# Redesigning a minibinder against shikimate kinase

The target is shikimate kinase from an Acidobacteriota bacterium.

Target sequence: MERPRRMSRTLNAEEKPTPESPLPPRIFLVGFMGSGKTTIGRLLARRLGRPFIDLDERIVERTGQSISQIFAERGEAAFRKLETELINEVIGEPEAVISLGGGAFVSEANRRVIQANGVSIWLDCPFDIIVERLRGTGDRPLNTSPERLRRLLESRLSSYAQADLRIDAGRSHPLELVEKIIERLRHRSARQPSSA

Starting binder sequence: GREERERRGLREFRSFVRTILNYYIRKDGEARSRGGAATREVRRIFLRYIRAFYREYSEKFSANPALVARFRRIAEEAIAAYDRATA

Computed backbone of the complex, before any changes:
């Protein structure tokens, strides 16, 4: 019988709780498709020991349909309604990192709910890097040109700019971005210790 | 299909582990001037990531025990490599 190696015990050991500086309980990641919200959000959640919620994945789980199927069969208005419903649900989480779909923060009603219930962070990624990432993943929208994507991004910038924090998400290492986010959140809390 | 998702999962897991390993070895080097408490904290965070991703991928692909065993080996090798590099 093979004995467990010492490294196996290290891998499986429970992490001892460590006191954390107070950070906002709910952290919302905002930004265009391809800006890294899911990757950064998953890493940030792991770093903080919090649940990670991808709103688009939650919509898929609820409906049993892909985002494309929902748009094709039910229309954009139905998708945006589901999006708003789920935003109103996730603000009930005691602690979470939440990745929003690229259009969710465009709604003023959604922005108000998010801003009242957590800290929003715009992952500001240059368009050329977004296009590169979308091409590299093989998930490029079939009928969407780079020019149409650029116009869509541009139409959303004024909404994203209303987030509580902006992080330059272009060429930085993902783990550096996570630490930068945490530093910015701690600095914000230190200047406003009575707000969440 | 299933086989393609499993190959993608393995590639992703290797990539995350390599990225985390290389980054935190560098952070350990930066932390040495601040003392043993700082380097212990760096190792704690490194292990938090490795454990979290190992658990995530092992659950996601739990129907394939051979693939889960590969995730375990990759994670174990990364921990060993970290400890060698930061000794």
């Amino acid at each position: 019988m093979e004995r467990p190696r010492r490294m196996s015990r290290t891998l499986n050991a429970e992490e001892k709780p460590t006191p954390e500086s107070p950070l906002p309980p709910r952290i919302f990641l905002v930004g265009f498709m391809g800006s890294g919200k899911t990757t950064i959000g998953r890493l940030l959640a792991r770093r903080l020991g919090r649940p990670f919620i991808d709103l688009d994945e939650r919509i898929v789980e609820r409906t049993g349909q892909s985002i494309s199927q929902i748009f094709a069969e039910r229309g954009e208005a139905a998708f945006r309604k589901l999006e708003t419903e789920l935003i109103n649900e996730v603000i009930g989480e005691p602690e979470a990192v939440i990745s929003l779909g690229g259009g969710a923060f465009v709604s003023e009603a959604n922005r108000r709910v998010i801003q009242a219930n957590g800290v929003s962070i715009w992952l500001d990624c240059p368009f050329d890097i977004i296009v590169e990432r979308l091409r590299g993943t093989g998930d490029r929208p079939l009928n969407t040109s780079p020019e149409r994507l650029r116009r869509l991004l541009e139409s959303r910038l004024s909404s994203y700019a209303q987030a509580d924090l902006r992080i330059d998400a272009g060429r930085s290492h993902p783990l550096e971005l996570v630490e930068k986010i945490i530093e910015r959140l701690r600095h914000r809390s230190a200047r406003q210790p009575s707000s969440a | 299909g299933r086989e393609e998702r499993e190959r993608r999962g393995l590639r992703e897991f290797r990539s995350f582990v390599r990225t985390i390993l290389n980054y935190y070895i560098r952070k350990d080097g930066e932390a040495r001037s601040r003392g043993g408490a700082a380097t212990r904290e760096v190792r704690r965070i490194f292990l938090r990531y490795i454990r979290a991703f190992y658990r995530e991928y092992s659950e996601k692909f739990s129907a394939n025990p051979a693939l889960v065993a590969r995730f375990r080996r990759i994670a174990e090798e990364a921990i060993a490599a970290y400890d060698r590099a930061t000794a």

All structures here are computer models of the binder with its target, so every outcome is a prediction rather than a measurement.

## Design 1: Y24I + R43N

With Y24I + R43N, predicted binding is much weaker than for the starting binder, which remains the current lead. Binder Y24, on helix 1, rests against target L175, while binder R43, on helix 2, only grazes target T10. The variant has no reliable modeled position on the target, so the loss cannot be traced to either replacement.

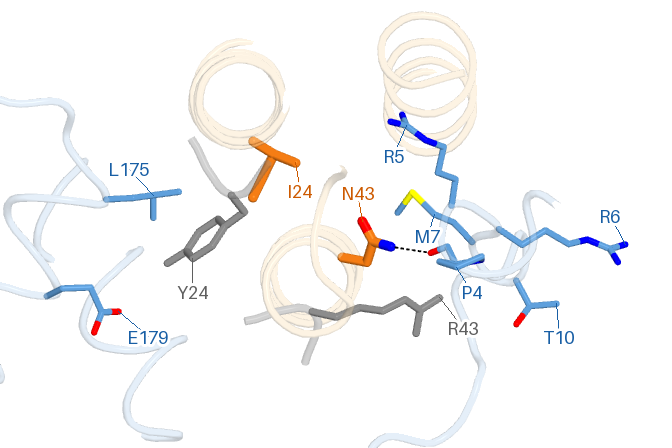
Y24I + R43N near target L175 and T10, with old side chains in gray, new ones in orange and target residues in blue. Here and below, any dashes link polar atoms that lie close in one sampled model; the description keeps to bonds found in a majority of the models.

## Design 2: Y23F + D83L

Y23F + D83L leaves predicted binding about the same and is not kept. On helix 1, phenylalanine covers target H173, L175 and E176 as tyrosine does, suggesting that the hydroxyl is dispensable. On helix 3, the binder gives up a glancing contact between D83 and target M7.

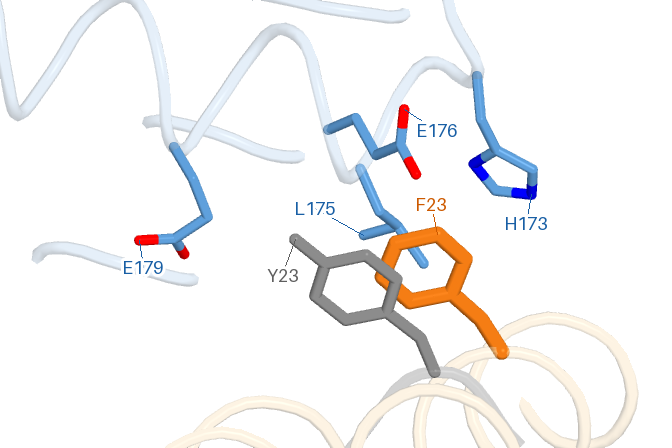
Y23F beside target H173, L175 and E176.

## Design 3: Y49H + A80V

Y49H + A80V brings a large predicted loss. In the current lead, Y49 on helix 2 lies against target L43, R46, R47 and L175, bridging two helices, whereas A80 on helix 3 hardly reaches target M7. The variant finds no convincing placement. A smaller, more polar histidine may fill the tyrosine's site poorly, though the valine could also contribute.

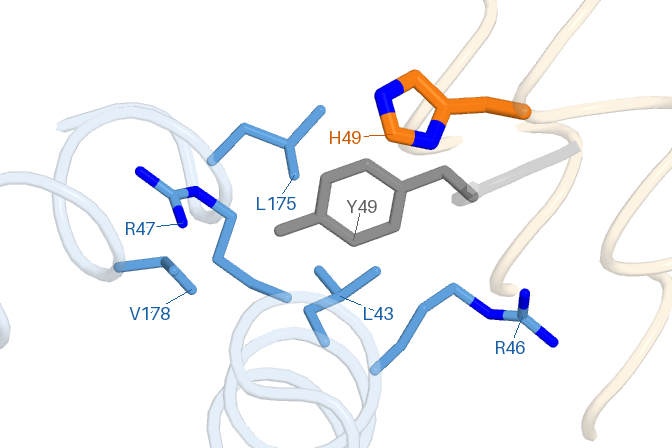
Y49H among target L43, R46, R47 and L175.

## Design 4: E76D

Predicted binding is essentially unchanged by E76D, and the current lead stands. Binder E76, on helix 3, touches target M7 and hydrogen bonds to target S8. Aspartate, one carbon shorter, keeps only the first contact, so the hydrogen bond seems to add little.

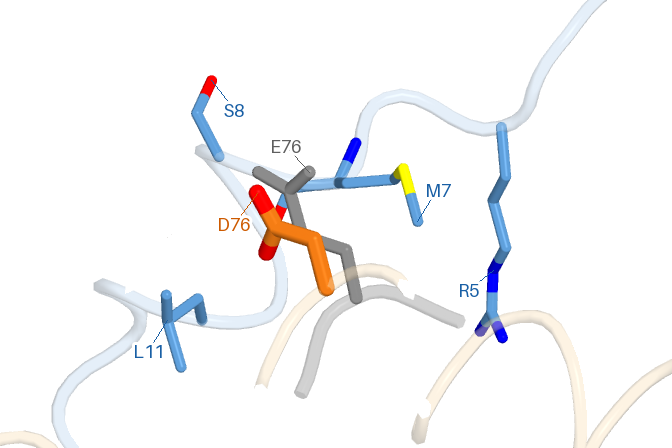
E76D next to target M7 and S8.

## Design 5: Y49F + E56L

Computed binding goes down sharply with Y49F + E56L, and no dependable complex emerges. Both replacements are on helix 2: one removes the hydroxyl of Y49, the other the salt bridges from E56 to target R42 and R46. Losing an acid that faces two arginines is a plausible cause, but this pair cannot separate the effects.

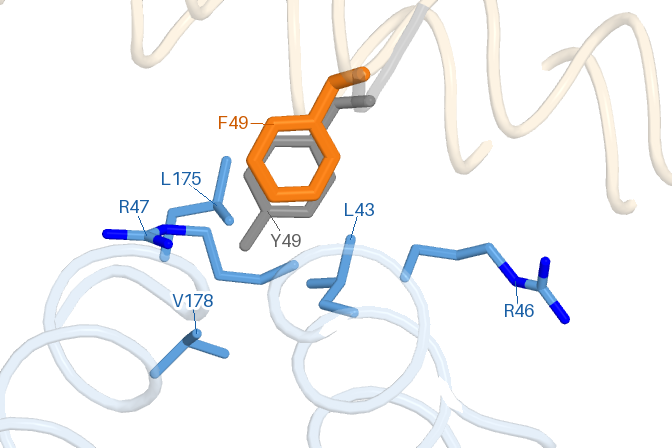
Y49F among target L43, R46, R47 and L175.

## Design 6: Y24L + I45Q

Y24L + I45Q makes little difference to predicted binding and is set aside. Leucine only brushes target L175, and glutamine on helix 2 loses most of the packing that isoleucine makes with target R47. Neither contact seems essential, although a new one between binder F16 and target T39 may compensate.

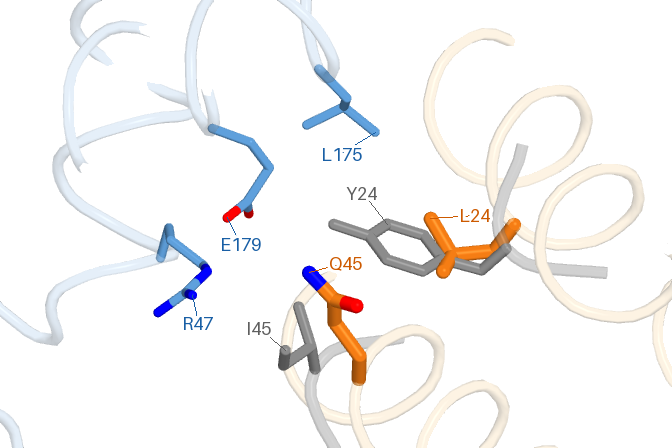
Y24L + I45Q near target L175, R47 and E179.

## Design 7: R18K + R48I + S58A

Predicted binding is improved by R18K + R48I + S58A, and this design becomes the current lead. Binder positions 18 (helix 1) and 58 (helix 2) make no lasting target contact. R48, on helix 2, forms a salt bridge with target E15 and a hydrogen bond to the backbone of target R47, but also puts a positive charge beside that arginine.

Isoleucine gives up both polar interactions and keeps the packing, while binder I20 gains contact with target L175. Relief of charge repulsion is a likely explanation, though the three replacements are not separated here.

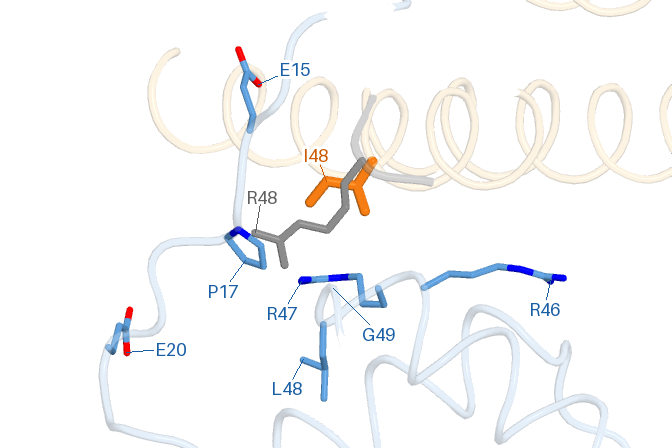
R48I beside target E15 and R47.

## Design 8: E76N

E76N has no clear effect on computed binding, so glutamate stays. Asparagine loses the hydrogen bonds to target S8 and leans on target L11 instead of M7. As in design 4, these hydrogen bonds appear expendable.

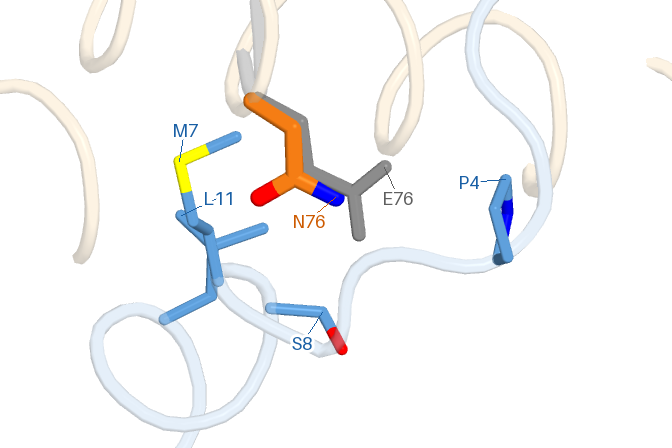
E76N near target M7, S8 and L11.

## Design 9: I45M + F53Y

I45M + F53Y is expected to hurt binding severely. Both helix 2 positions keep their partners, target R47 and R46 respectively, and binder E76 loses a hydrogen bond to the backbone of target S8. These small changes do not explain so large a loss.

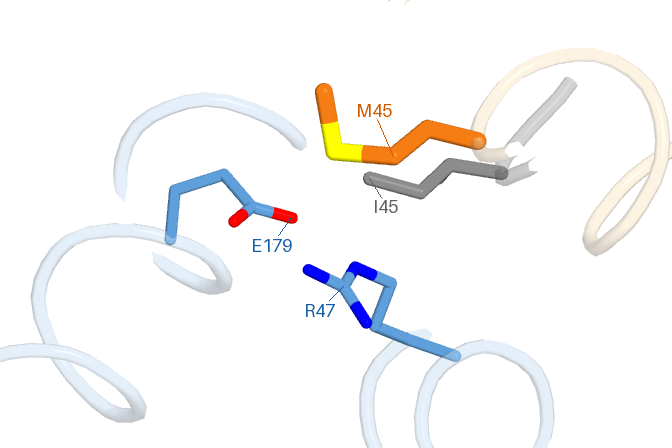
I45M near target R47 and E179.

## Design 10: F16Q + A80R

F16Q + A80R gives a predicted gain, and both replacements enter the current lead. On helix 1, F16 has no steady partner, whereas glutamine just reaches target R46. On helix 3, the long arginine lies against target M7, which alanine only skims. Binder E56 and R72 also gain packing with target R46 and L11, respectively. Either replacement could be responsible.

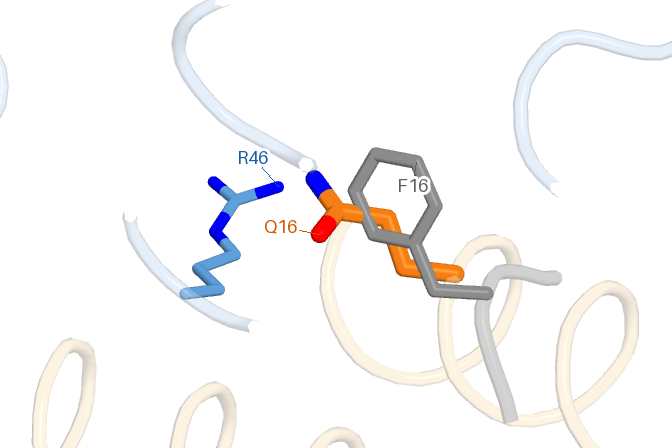
F16Q beside target R46.

## Design 11: K18R + A58S + R80A

With K18R + A58S + R80A, predicted binding holds roughly steady. All three restore starting residues: two lie off the interface, and the third gives up most of the contact with target M7. This points to R48I and F16Q as the main sources of the gains in designs 7 and 10. The current lead retains K18, A58 and R80.

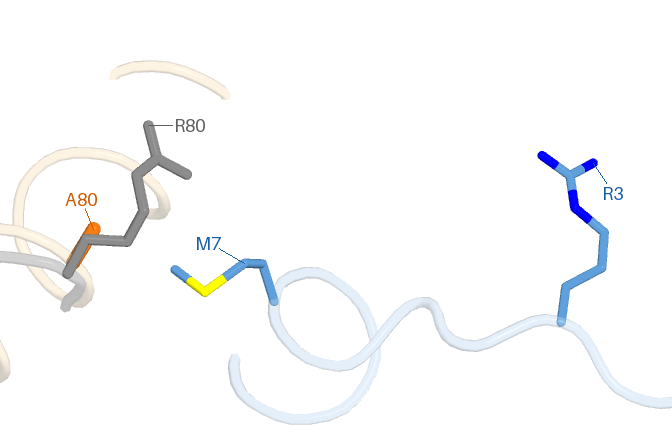
R80A near target R3 and M7.

## Design 12: I50M

Predicted binding is reduced by I50M. Either side chain at this helix 2 position scarcely meets target L11. Elsewhere, binder Y23 loses contact with target E176, while binder Q16 gains a hydrogen bond to target R46. The contacts give no clear cause; methionine may disturb the binder's own packing.

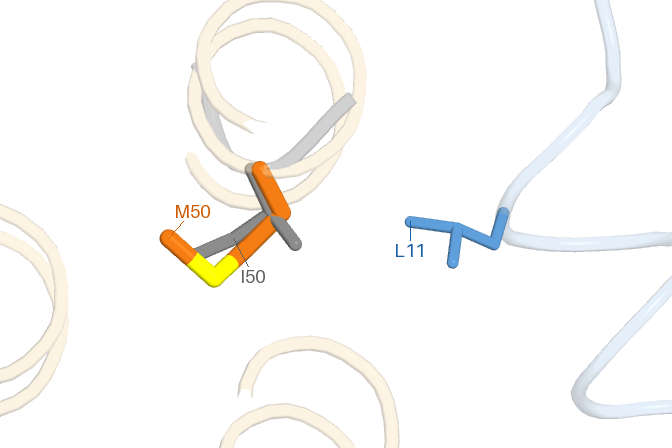
I50M near target L11.

## Design 13: E56K

E56K makes predicted binding far weaker. Binder E56 lies against target R46 and forms a salt bridge with it, whereas the lysine variant has no well-defined binding position. The reversed charge probably turns attraction into repulsion. Together with design 5, this argues for an acid at position 56.

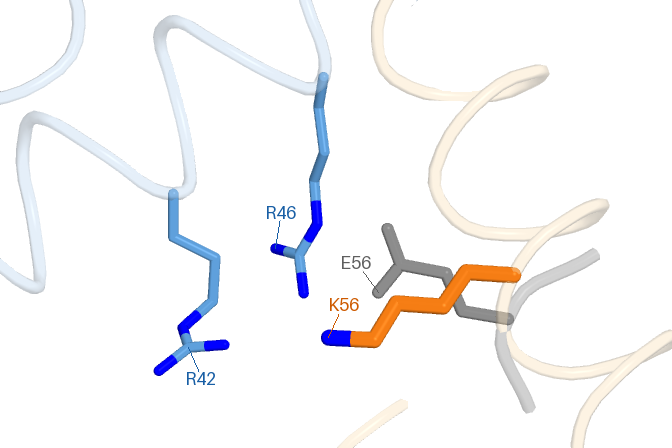
E56K facing target R42 and R46.

## Design 14: F53M

Computed binding goes up with F53M, which joins the current lead. Methionine rests against target R46 as phenylalanine does, and binder Q16 now hydrogen bonds to the same arginine. A flexible chain may fit there better than a rigid ring. That reading agrees with the loss in design 9, although the bulkier tyrosine is not tested alone.

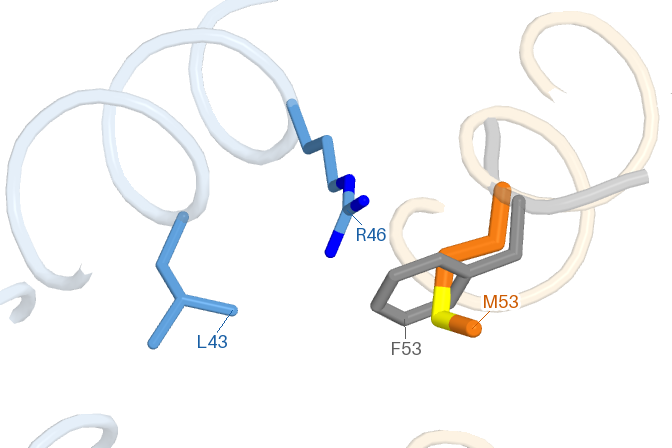
F53M beside target L43 and R46.

## Design 15: Q16D + I48M

Q16D + I48M produces a predicted loss. Aspartate turns the hydrogen bond with target R46 into a salt bridge, and methionine touches target E15 and R47 just as isoleucine now does. The contacts alone do not account for the result. Stripping water from a charged group, or immobilizing a flexible chain, may cost more than it returns.

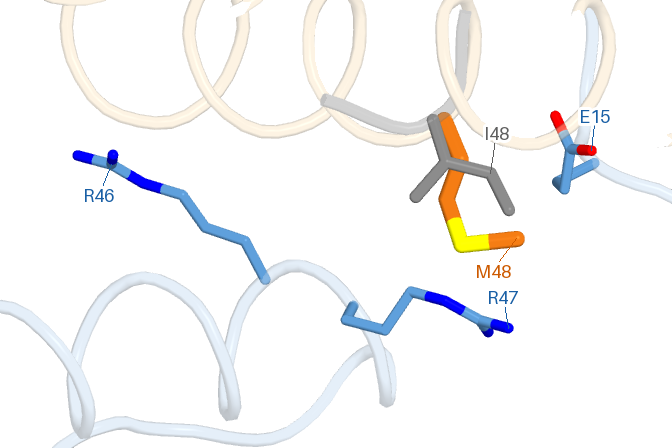
I48M near target E15, R46 and R47.

## Design 16: I20V

I20V leaves predicted binding about where it is and is not adopted. On helix 1, both side chains make only marginal contact with target L175, so the missing methyl group seems to matter little.

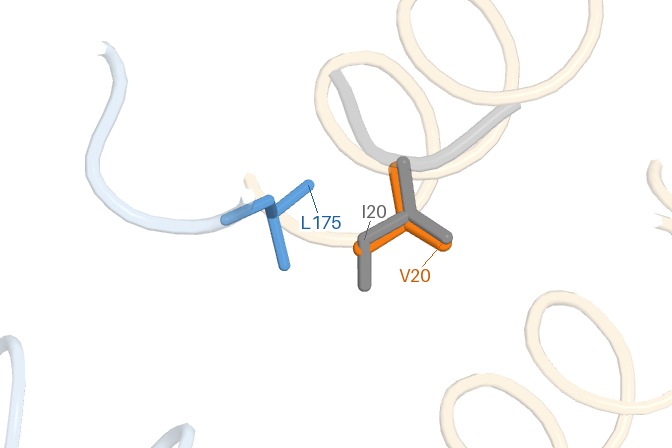
I20V near target L175.

## The final design

The best overall is design 14, which carries F16Q + R18K + R48I + F53M + S58A + A80R. Its predicted binding is much stronger than that of the starting binder, and its interface is modeled with confidence.

Final binder sequence: GREERERRGLREFRSQVKTILNYYIRKDGEARSRGGAATREVRRIFLIYIRAMYREYAEKFSANPALVARFRRIAEEAIRAYDRATA

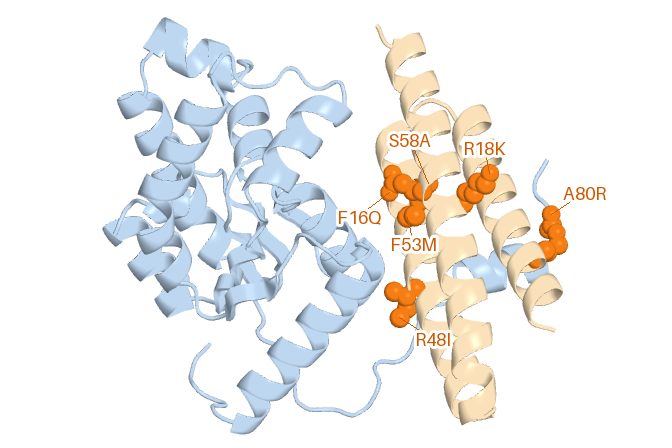
The final complex, with the target in pale blue, the binder in pale orange and side chains that differ from the start as orange spheres.

## What this target wants from a binder

The predictions favor an interface built on binder helix 2 and centered on target R46 and R47. Around target R46, they favor an acid at binder position 56, a flexible methionine at 53 and a neutral hydrogen-bonding glutamine at 16. Beside target R47, nonpolar isoleucine appears to suit position 48 better than arginine, even at the cost of a salt bridge. Binder Y49 spans both arginines and target L43 and L175, and is best retained, since both designs that alter it suffer large predicted losses.

On the flanks, an aromatic ring at binder position 23 covers target H173, L175 and E176. Binder R51 hydrogen bonds to the backbone of target T10 and A13, while binder L47, Y54, R72, A75 and I79 rest against target T10 or L11, although none of these six positions is varied. Position 76 tolerates glutamate, aspartate or asparagine.

The predictions argue most directly against lysine at 56 and methionine at 50. They also disfavor Y24I + R43N, I45M + F53Y and Q16D + I48M as pairs, without showing which member is responsible.